The target was HicA, the toxin of a bacterial toxin-antitoxin system, and the binder was a 112-residue nanobody. The site spanned two helical stretches and nearby loops.

Target sequence: MSVQKRKRELLRLAQAICPAATIEHSGHHLQITIRGPNGSRKVFCASTAGDHRDTKNIKRDILGAARATGLIAVNNNDRT

Starting nanobody, numbered sequentially along the chain: EVQLVESGGGLVQAGGSLRLSCVASGITIGDDVTAWYRQPPGNERDWVATIVDDSTVYADSVKGRFTVSRDNAKNTLYLQMNSLEPEDTATYYCWDSEADIWGQGTLVTVSS

Modelled complex:
């Protein structure tokens, strides 16, 4: 899978949660910026795809950033 | 084969309500990031609402009027649209992040 295809797919995933999200390619990494009411947070991942576990990790990190920036509600325990 | 099929669109008067459904087959959408988008006539496809796990996010233009939900037993995504306005007229599409696919769309027309 090309880096450009992976970049488009990850941006679509990020923008479904954070419409203002952006993605940049830097070296061996892609940098996803999540922006919310409480600031912004960066999520990093490899520029080349891993296995299916890689996608689950990226989703988890994006959701964590969305919670940290106030885009979505935090769980009852505030931290997980 | 993986498919998403939207339904529930139609003609409704301003102030009315509609509930859209999106049935997935060939894939289980359980914990996927899934979303509704809409494409007004002659315009680009716009994001409407997303559900992932128990979390939901809405575009500002629909917040408080639309509710997205998911029934995992039926493998179905829903969009409840209340207080509809003519500006809500569009073809509505559902999207699943894992398959990265769209449905064929269902047309909603809101008349004044």
């Amino acid at each position: 899978m090309s880096v450009q295809k992976r970049k488009r797919e990850l941006l679509r995933l990020a923008q479904a949660i954070c419409p203002a999200a952006t993605i940049e390619h830097s070296g061996h990494h892609l940098q996803i910026t999540i922006r919310g009411p409480n600031g912004s947070r960066k999520v990093f991942c490899a520029s080349t795809a891993g296995d299916h576990r890689d996608t689950k990790n990226i989703k988890r990190d994006i959701l964590g950033a969305a919670r940290a920036t106030g885009l979505i509600a935090v769980n009852n325990n505030d931290r997980t | 084969e993986v498919q998403l099929v939207e339904s529930g669109g139609g003609l409704v008067q301003a102030g009315g309500s509609l509930r859209l459904s999106c049935v997935a087959s060939g894939i289980t959408i359980g914990d996927d990031v899934t979303a509704w988008y809409r494409q007004p006539p002659g315009n680009e496809r716009d994001w409407v609402a997303t559900i992932v796990d128990d979390s939901t996010v809405y575009a500002d233009s629909v917040k408080g009027r639309f509710t997205v939900s998911r029934d995992n037993a039926k493998n179905t995504l829903y969009l409840q649209m209340n207080s509809l306005e003519p500006e809500d007229t569009a073809t509505y599409y559902c999207w699943d992040s894992e398959a990265d696919i769209w449905g064929q769309g269902t047309l909603v027309t809101v008349s004044s």

On HicA, one helical stretch presented Glu9, Arg12, Leu13, Ala16 and Ile17, and the other Lys59, Leu63 and Arg67, with Pro19, Pro37 and Gly70 to Ala73 in loops. The site thus mixed nonpolar surface with mostly basic charged groups. All structures and outcomes here were computed, and none was checked by experiment. Each design was made from, and compared with, the incumbent, the best design up to that point.

## Design 1: S97T

S97T, in CDR3, was predicted to be deleterious. The binder's Ser97 had only grazed target Leu13, and with threonine the complex could not be modelled reliably. Beta branching may have suited the loop poorly.

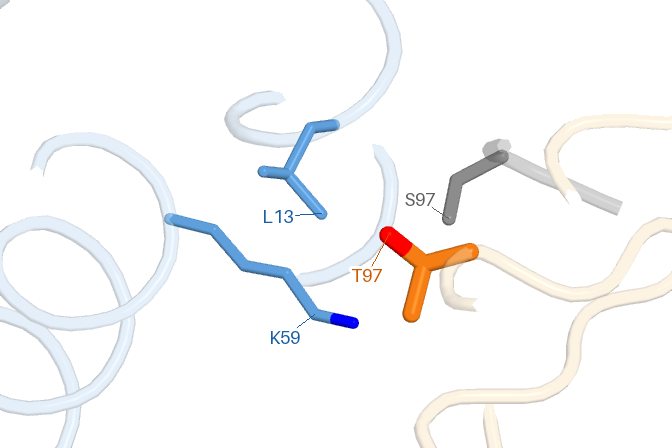
S97T beside target Leu13 and Lys59, with the old side chain gray, the new one orange and target residues blue. Dashes in these pictures mark polar contacts in a single prediction; a bond that most other predictions lack is treated as absent in the text.

## Design 2: S97N

S97N was also predicted to be deleterious. Asparagine rested against target Leu13 more fully than serine had, but the binder's Val33 lost its contact with target Ile17, a loss that may have outweighed the gain.

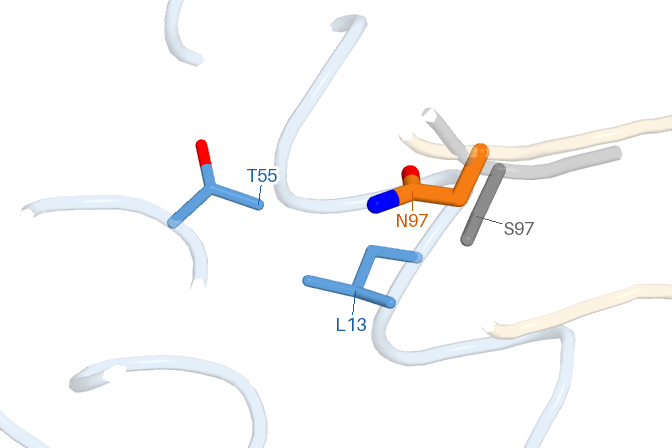
S97N with target Leu13 and Thr55.

## Design 3: S97F

The prediction for S97F was deleterious, leaving the starting nanobody as the incumbent. Although phenylalanine offered more nonpolar surface to target Leu13, no dependable binding geometry emerged, so the contacts gave no explanation.

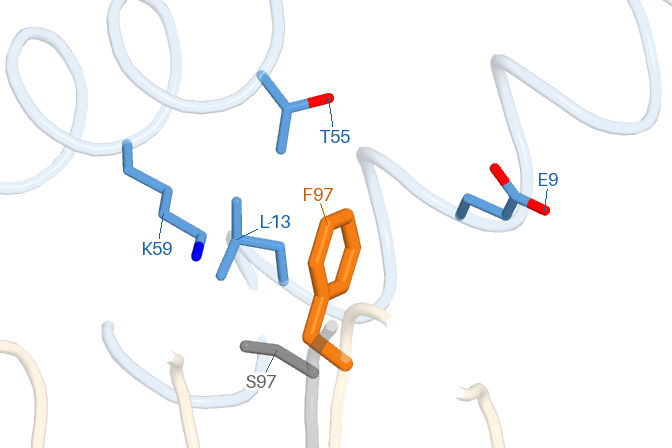
S97F with target Glu9, Leu13, Thr55 and Lys59.

## Design 4: V33I+S97Y+E98F

V33I+S97Y+E98F was predicted to be beneficial and became the incumbent. In CDR1, Ile33 kept valine's contact with target Ile17 and extended to Ala16. In CDR3, Tyr97 lay against target Arg12, Leu13 and Ala16 and made a backbone hydrogen bond to Arg12. Binder position 98 had no consistent contact before or after.

The nanobody also shifted. Its Asp53 gained a salt bridge to target Lys59 and its Val57 reached target Leu71, while its Thr50 and Trp95 lost packing against target Ala16 and Arg12, respectively. Broader coverage of the helix plausibly helped, but this design alone could not apportion credit among the mutations.

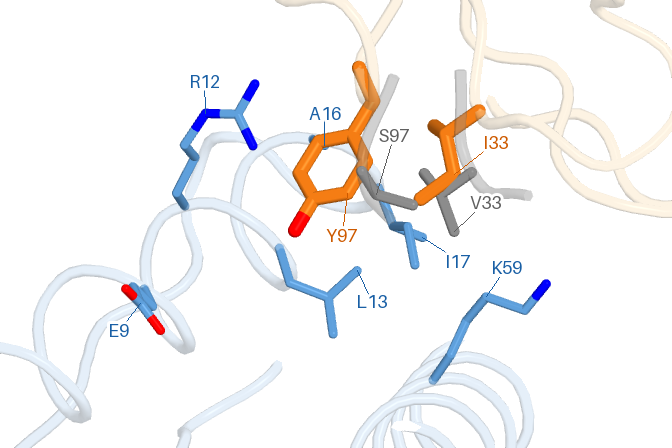
V33I and S97Y with target Arg12, Leu13, Ala16 and Ile17.

## Design 5: S55A

In CDR2, S55A was predicted to be neutral and was not kept. Alanine sat against target Ile72 as serine had, suggesting that this contact did not need the hydroxyl.

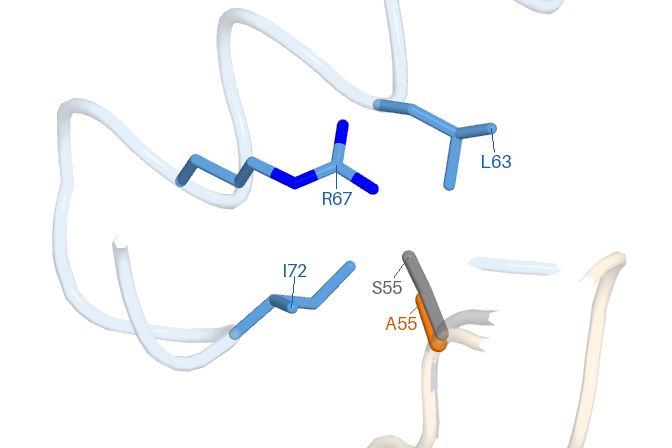
S55A with target Leu63, Arg67 and Ile72.

## Design 6: V57A

V57A, in CDR2, was predicted to be beneficial and was carried forward. Valine had contacted target Leu71 and Ile72, whereas alanine retained only Leu71. A smaller side chain may have let CDR2 settle more comfortably against this loop, though the contacts alone did not explain the gain.

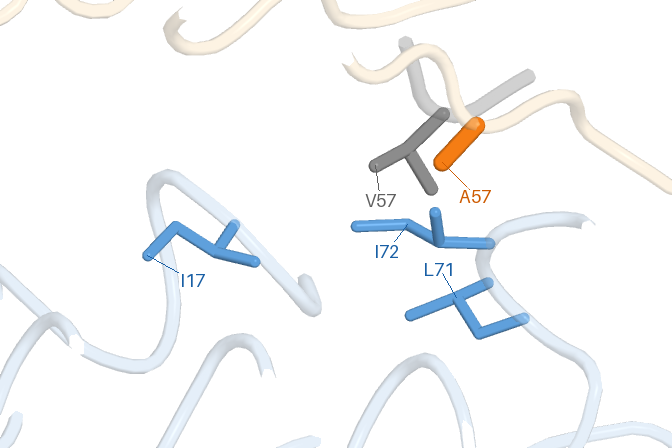
V57A with target Ile17, Leu71 and Ile72.

## Design 7: I33R+V52I+Y58G

Together, I33R+V52I+Y58G were predicted to be strongly deleterious, yielding no reliable complex. The binder's Ile33 had covered target Ala16 and Ile17, its Val52 had met Ile17 and Leu63, and its Tyr58 had skimmed Leu71. Burying arginine's charge in that nonpolar patch could have been costly, but its effect was not isolated.

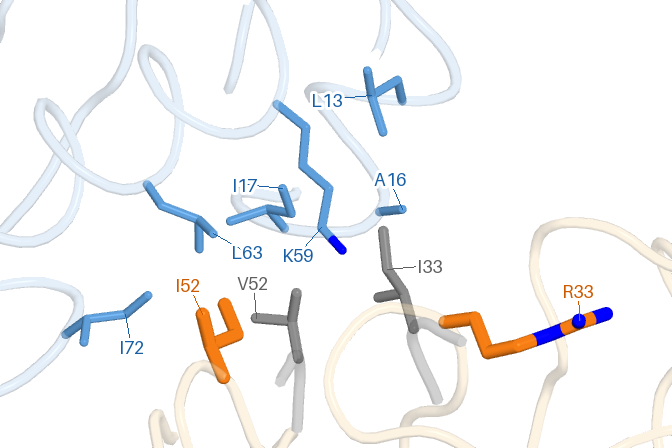
I33R and V52I laid onto the incumbent's pose, with target Ala16, Ile17 and Leu63.

## Design 8: I33L

I33L was predicted to be strongly deleterious. Isoleucine had fitted against target Ala16 and Ile17, but with leucine the nanobody could not be placed with confidence. Because the two are isomers, shape probably mattered here beyond hydrophobicity alone.

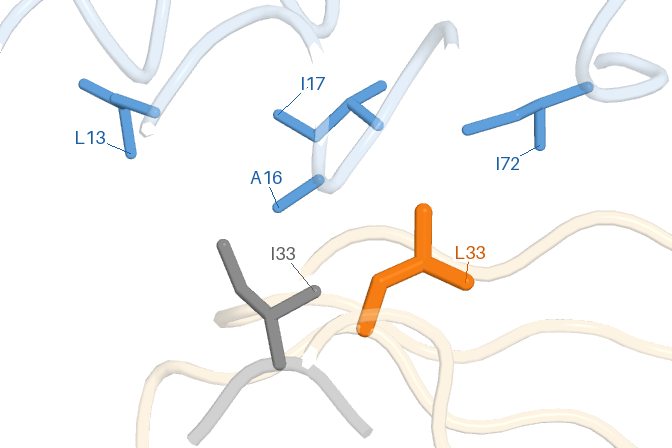
I33L with target Leu13, Ala16, Ile17 and Ile72.

## Design 9: Y97K

A strongly deleterious effect was predicted for Y97K. Tyrosine had spread across target Arg12, Leu13 and Ala16, whereas lysine left the binding geometry uncertain. A flexible cation likely made a poor substitute for a broad ring, especially beside an arginine.

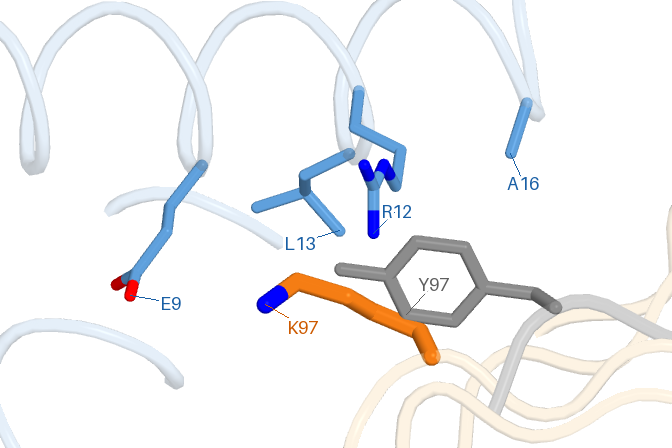
Y97K with target Glu9, Arg12, Leu13 and Ala16.

## Design 10: V52Q+T56S+A57M

The CDR2 combination V52Q+T56S+A57M was predicted to be strongly deleterious and gave no trustworthy interface. Glutamine brought a polar amide where valine had met target Ile17 and Leu63, and methionine added bulk where alanine had met target Leu71. Either could have hurt. The binder's Thr56 had only brushed the target loop, but its mutation could not be ruled out.

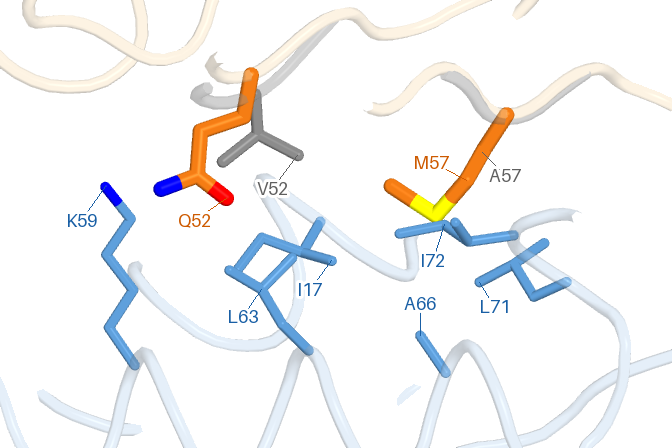
V52Q and A57M laid onto the incumbent's pose, with target Ile17, Leu63, Leu71 and Ile72.

## Design 11: D100M

D100M, in CDR3, was predicted to be strongly deleterious. Aspartate had formed a salt bridge with target Arg12, which uncharged methionine could not replace. That loss may explain why no convincing complex emerged.

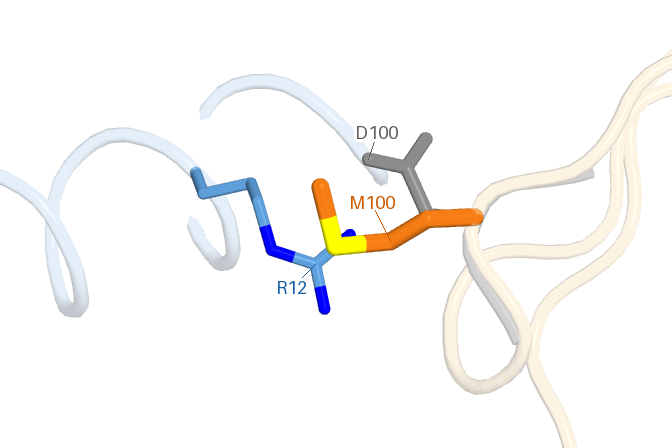
D100M laid onto the incumbent's pose, with target Arg12.

## Design 12: I33L+Y58G+F98W

For I33L+Y58G+F98W, the prediction was strongly deleterious, with no dependable placement. The binder's Tyr58 and Phe98 had made only glancing contact with target Leu71 and Arg12, respectively. I33L had been damaging alone, so a disturbed fit against target Ala16 and Ile17 could have sufficed.

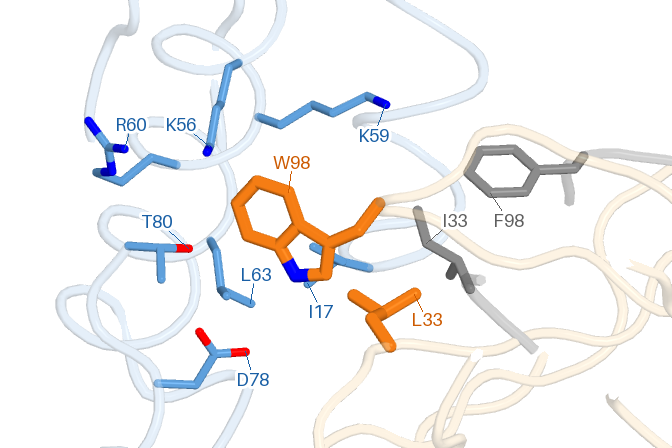
I33L and F98W with target residues including Ile17, Lys59, Arg60 and Leu63.

## Design 13: D53G+Y97S+F98Y

D53G+Y97S+F98Y was predicted to be strongly deleterious, and the interface was left unresolved. The mutations removed both the carboxylate paired with target Lys59 and the ring covering target Arg12, Leu13 and Ala16. Those losses seemed likelier causes than altering the binder's peripheral Phe98, though this design did not separate them.

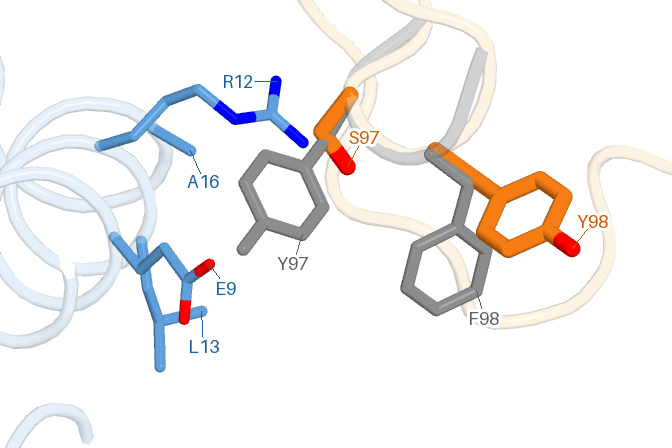
Y97S and F98Y laid onto the incumbent's pose, with target Glu9, Arg12, Leu13 and Ala16.

## Design 14: V52I

On its own, V52I was predicted to be strongly deleterious. Valine had nestled against target Ile17 and Leu63, and with one more carbon no reliable complex was found. The space was probably tight, which could also have contributed in designs 7 and 10.

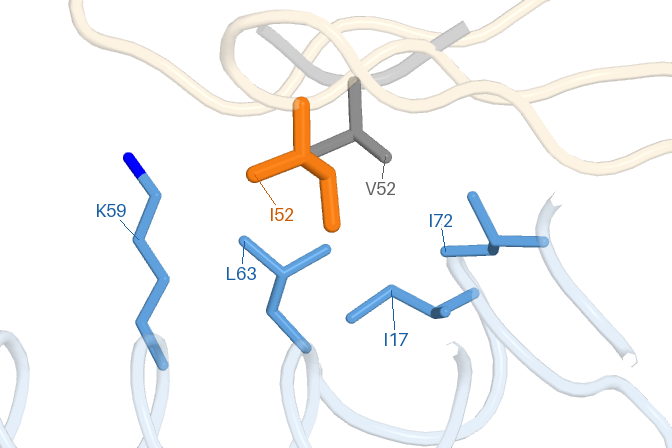
V52I with target Ile17, Lys59, Leu63 and Ile72.

## Design 15: Y97S

Restoring the starting residue with Y97S was predicted to be strongly deleterious. Without the ring over target Arg12, Leu13 and Ala16, the nanobody had no well-defined position. This isolated the binder's Tyr97 as important in the incumbent. Phenylalanine had been tried only in the starting background, so the role of the hydroxyl stayed open.

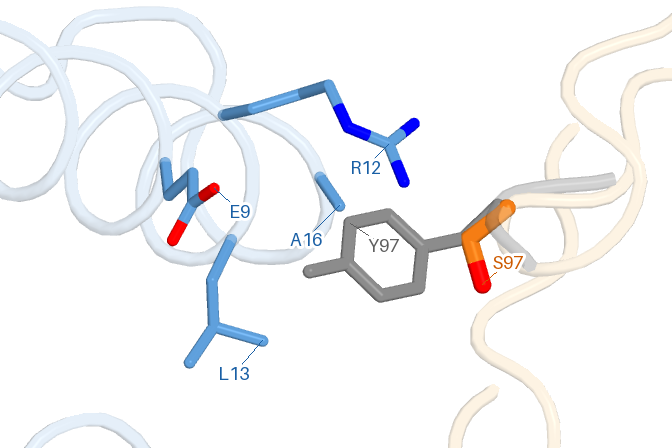
Y97S laid onto the incumbent's pose, with target Glu9, Arg12, Leu13 and Ala16.

## Design 16: S55G

S55G was predicted to be neutral, and the incumbent stayed. In this background, the binder's Ser55 hydrogen-bonded to target Arg67 and leaned on Ile72. Glycine only skimmed target Ile72 and Ala73, but the binder's Thr56 gained a backbone-to-backbone hydrogen bond with Ala73, perhaps compensating.

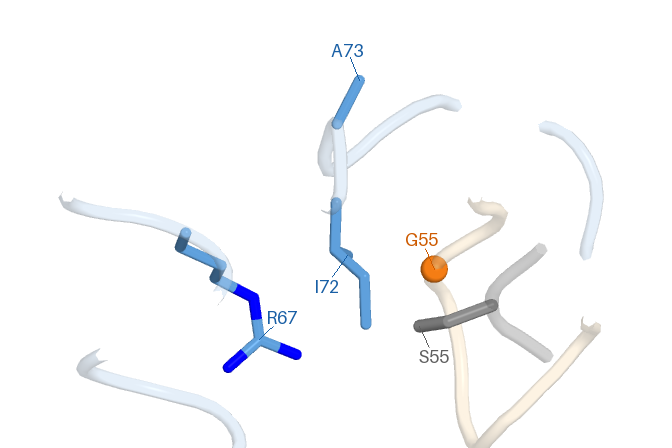
S55G with target Arg67, Ile72 and Ala73.

## Design 17: D100E

D100E was predicted to be strongly deleterious. Glutamate kept the salt bridge to target Arg12 and added packing against it, so the contacts did not explain the result. Side-chain length may have mattered as well as charge.

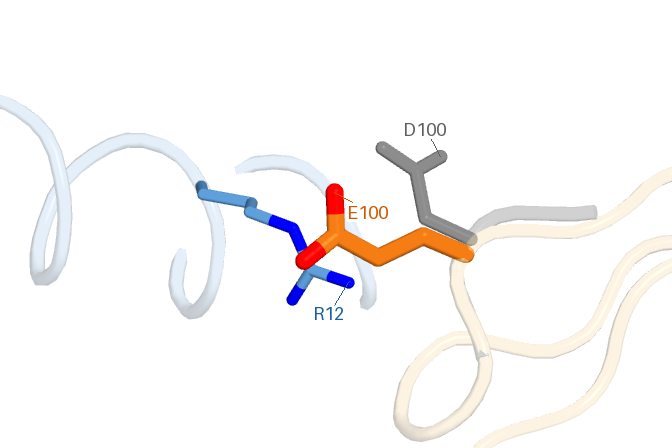
D100E with target Arg12.

## Overall design and target preferences

The best was design 6, carrying V33I+V57A+S97Y+E98F. It was predicted to be far better than the start, with a confidently modelled interface.

Final sequence: EVQLVESGGGLVQAGGSLRLSCVASGITIGDDITAWYRQPPGNERDWVATIVDDSTAYADSVKGRFTVSRDNAKNTLYLQMNSLEPEDTATYYCWDYFADIWGQGTLVTVSS

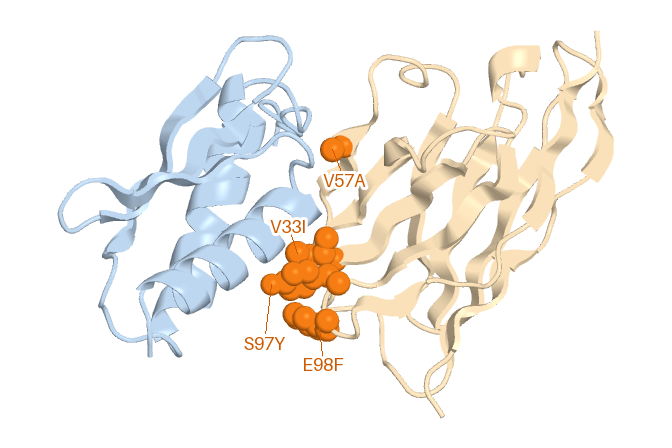
The whole final complex, with HicA pale blue, the nanobody pale orange and the side chains that differ from the start as orange spheres.

The predictions favored a closely fitted nonpolar core: isoleucine at binder position 33 against target Ala16 and Ile17, valine at 52 against Ile17 and Leu63, and tyrosine at 97 across Arg12, Leu13 and Ala16. The binder's Trp47 and Trp95, never mutated, added packing against target Pro19 and Leu71, and Ala16, respectively.

Around this core, the models paired binder Asp100 with target Arg12 and binder Asp53 with target Lys59, although Asp53 was never changed alone. They favored small residues facing the target's Leu71 and Ile72: alanine at binder position 57, and serine, alanine or glycine at 55. Binder Phe98 had no established contribution.

The predictions argued against replacing the binder's Tyr97 with a small or charged residue, and against even the conservative mutations I33L, V52I and D100E, where shape and length appeared to count as much as chemical class.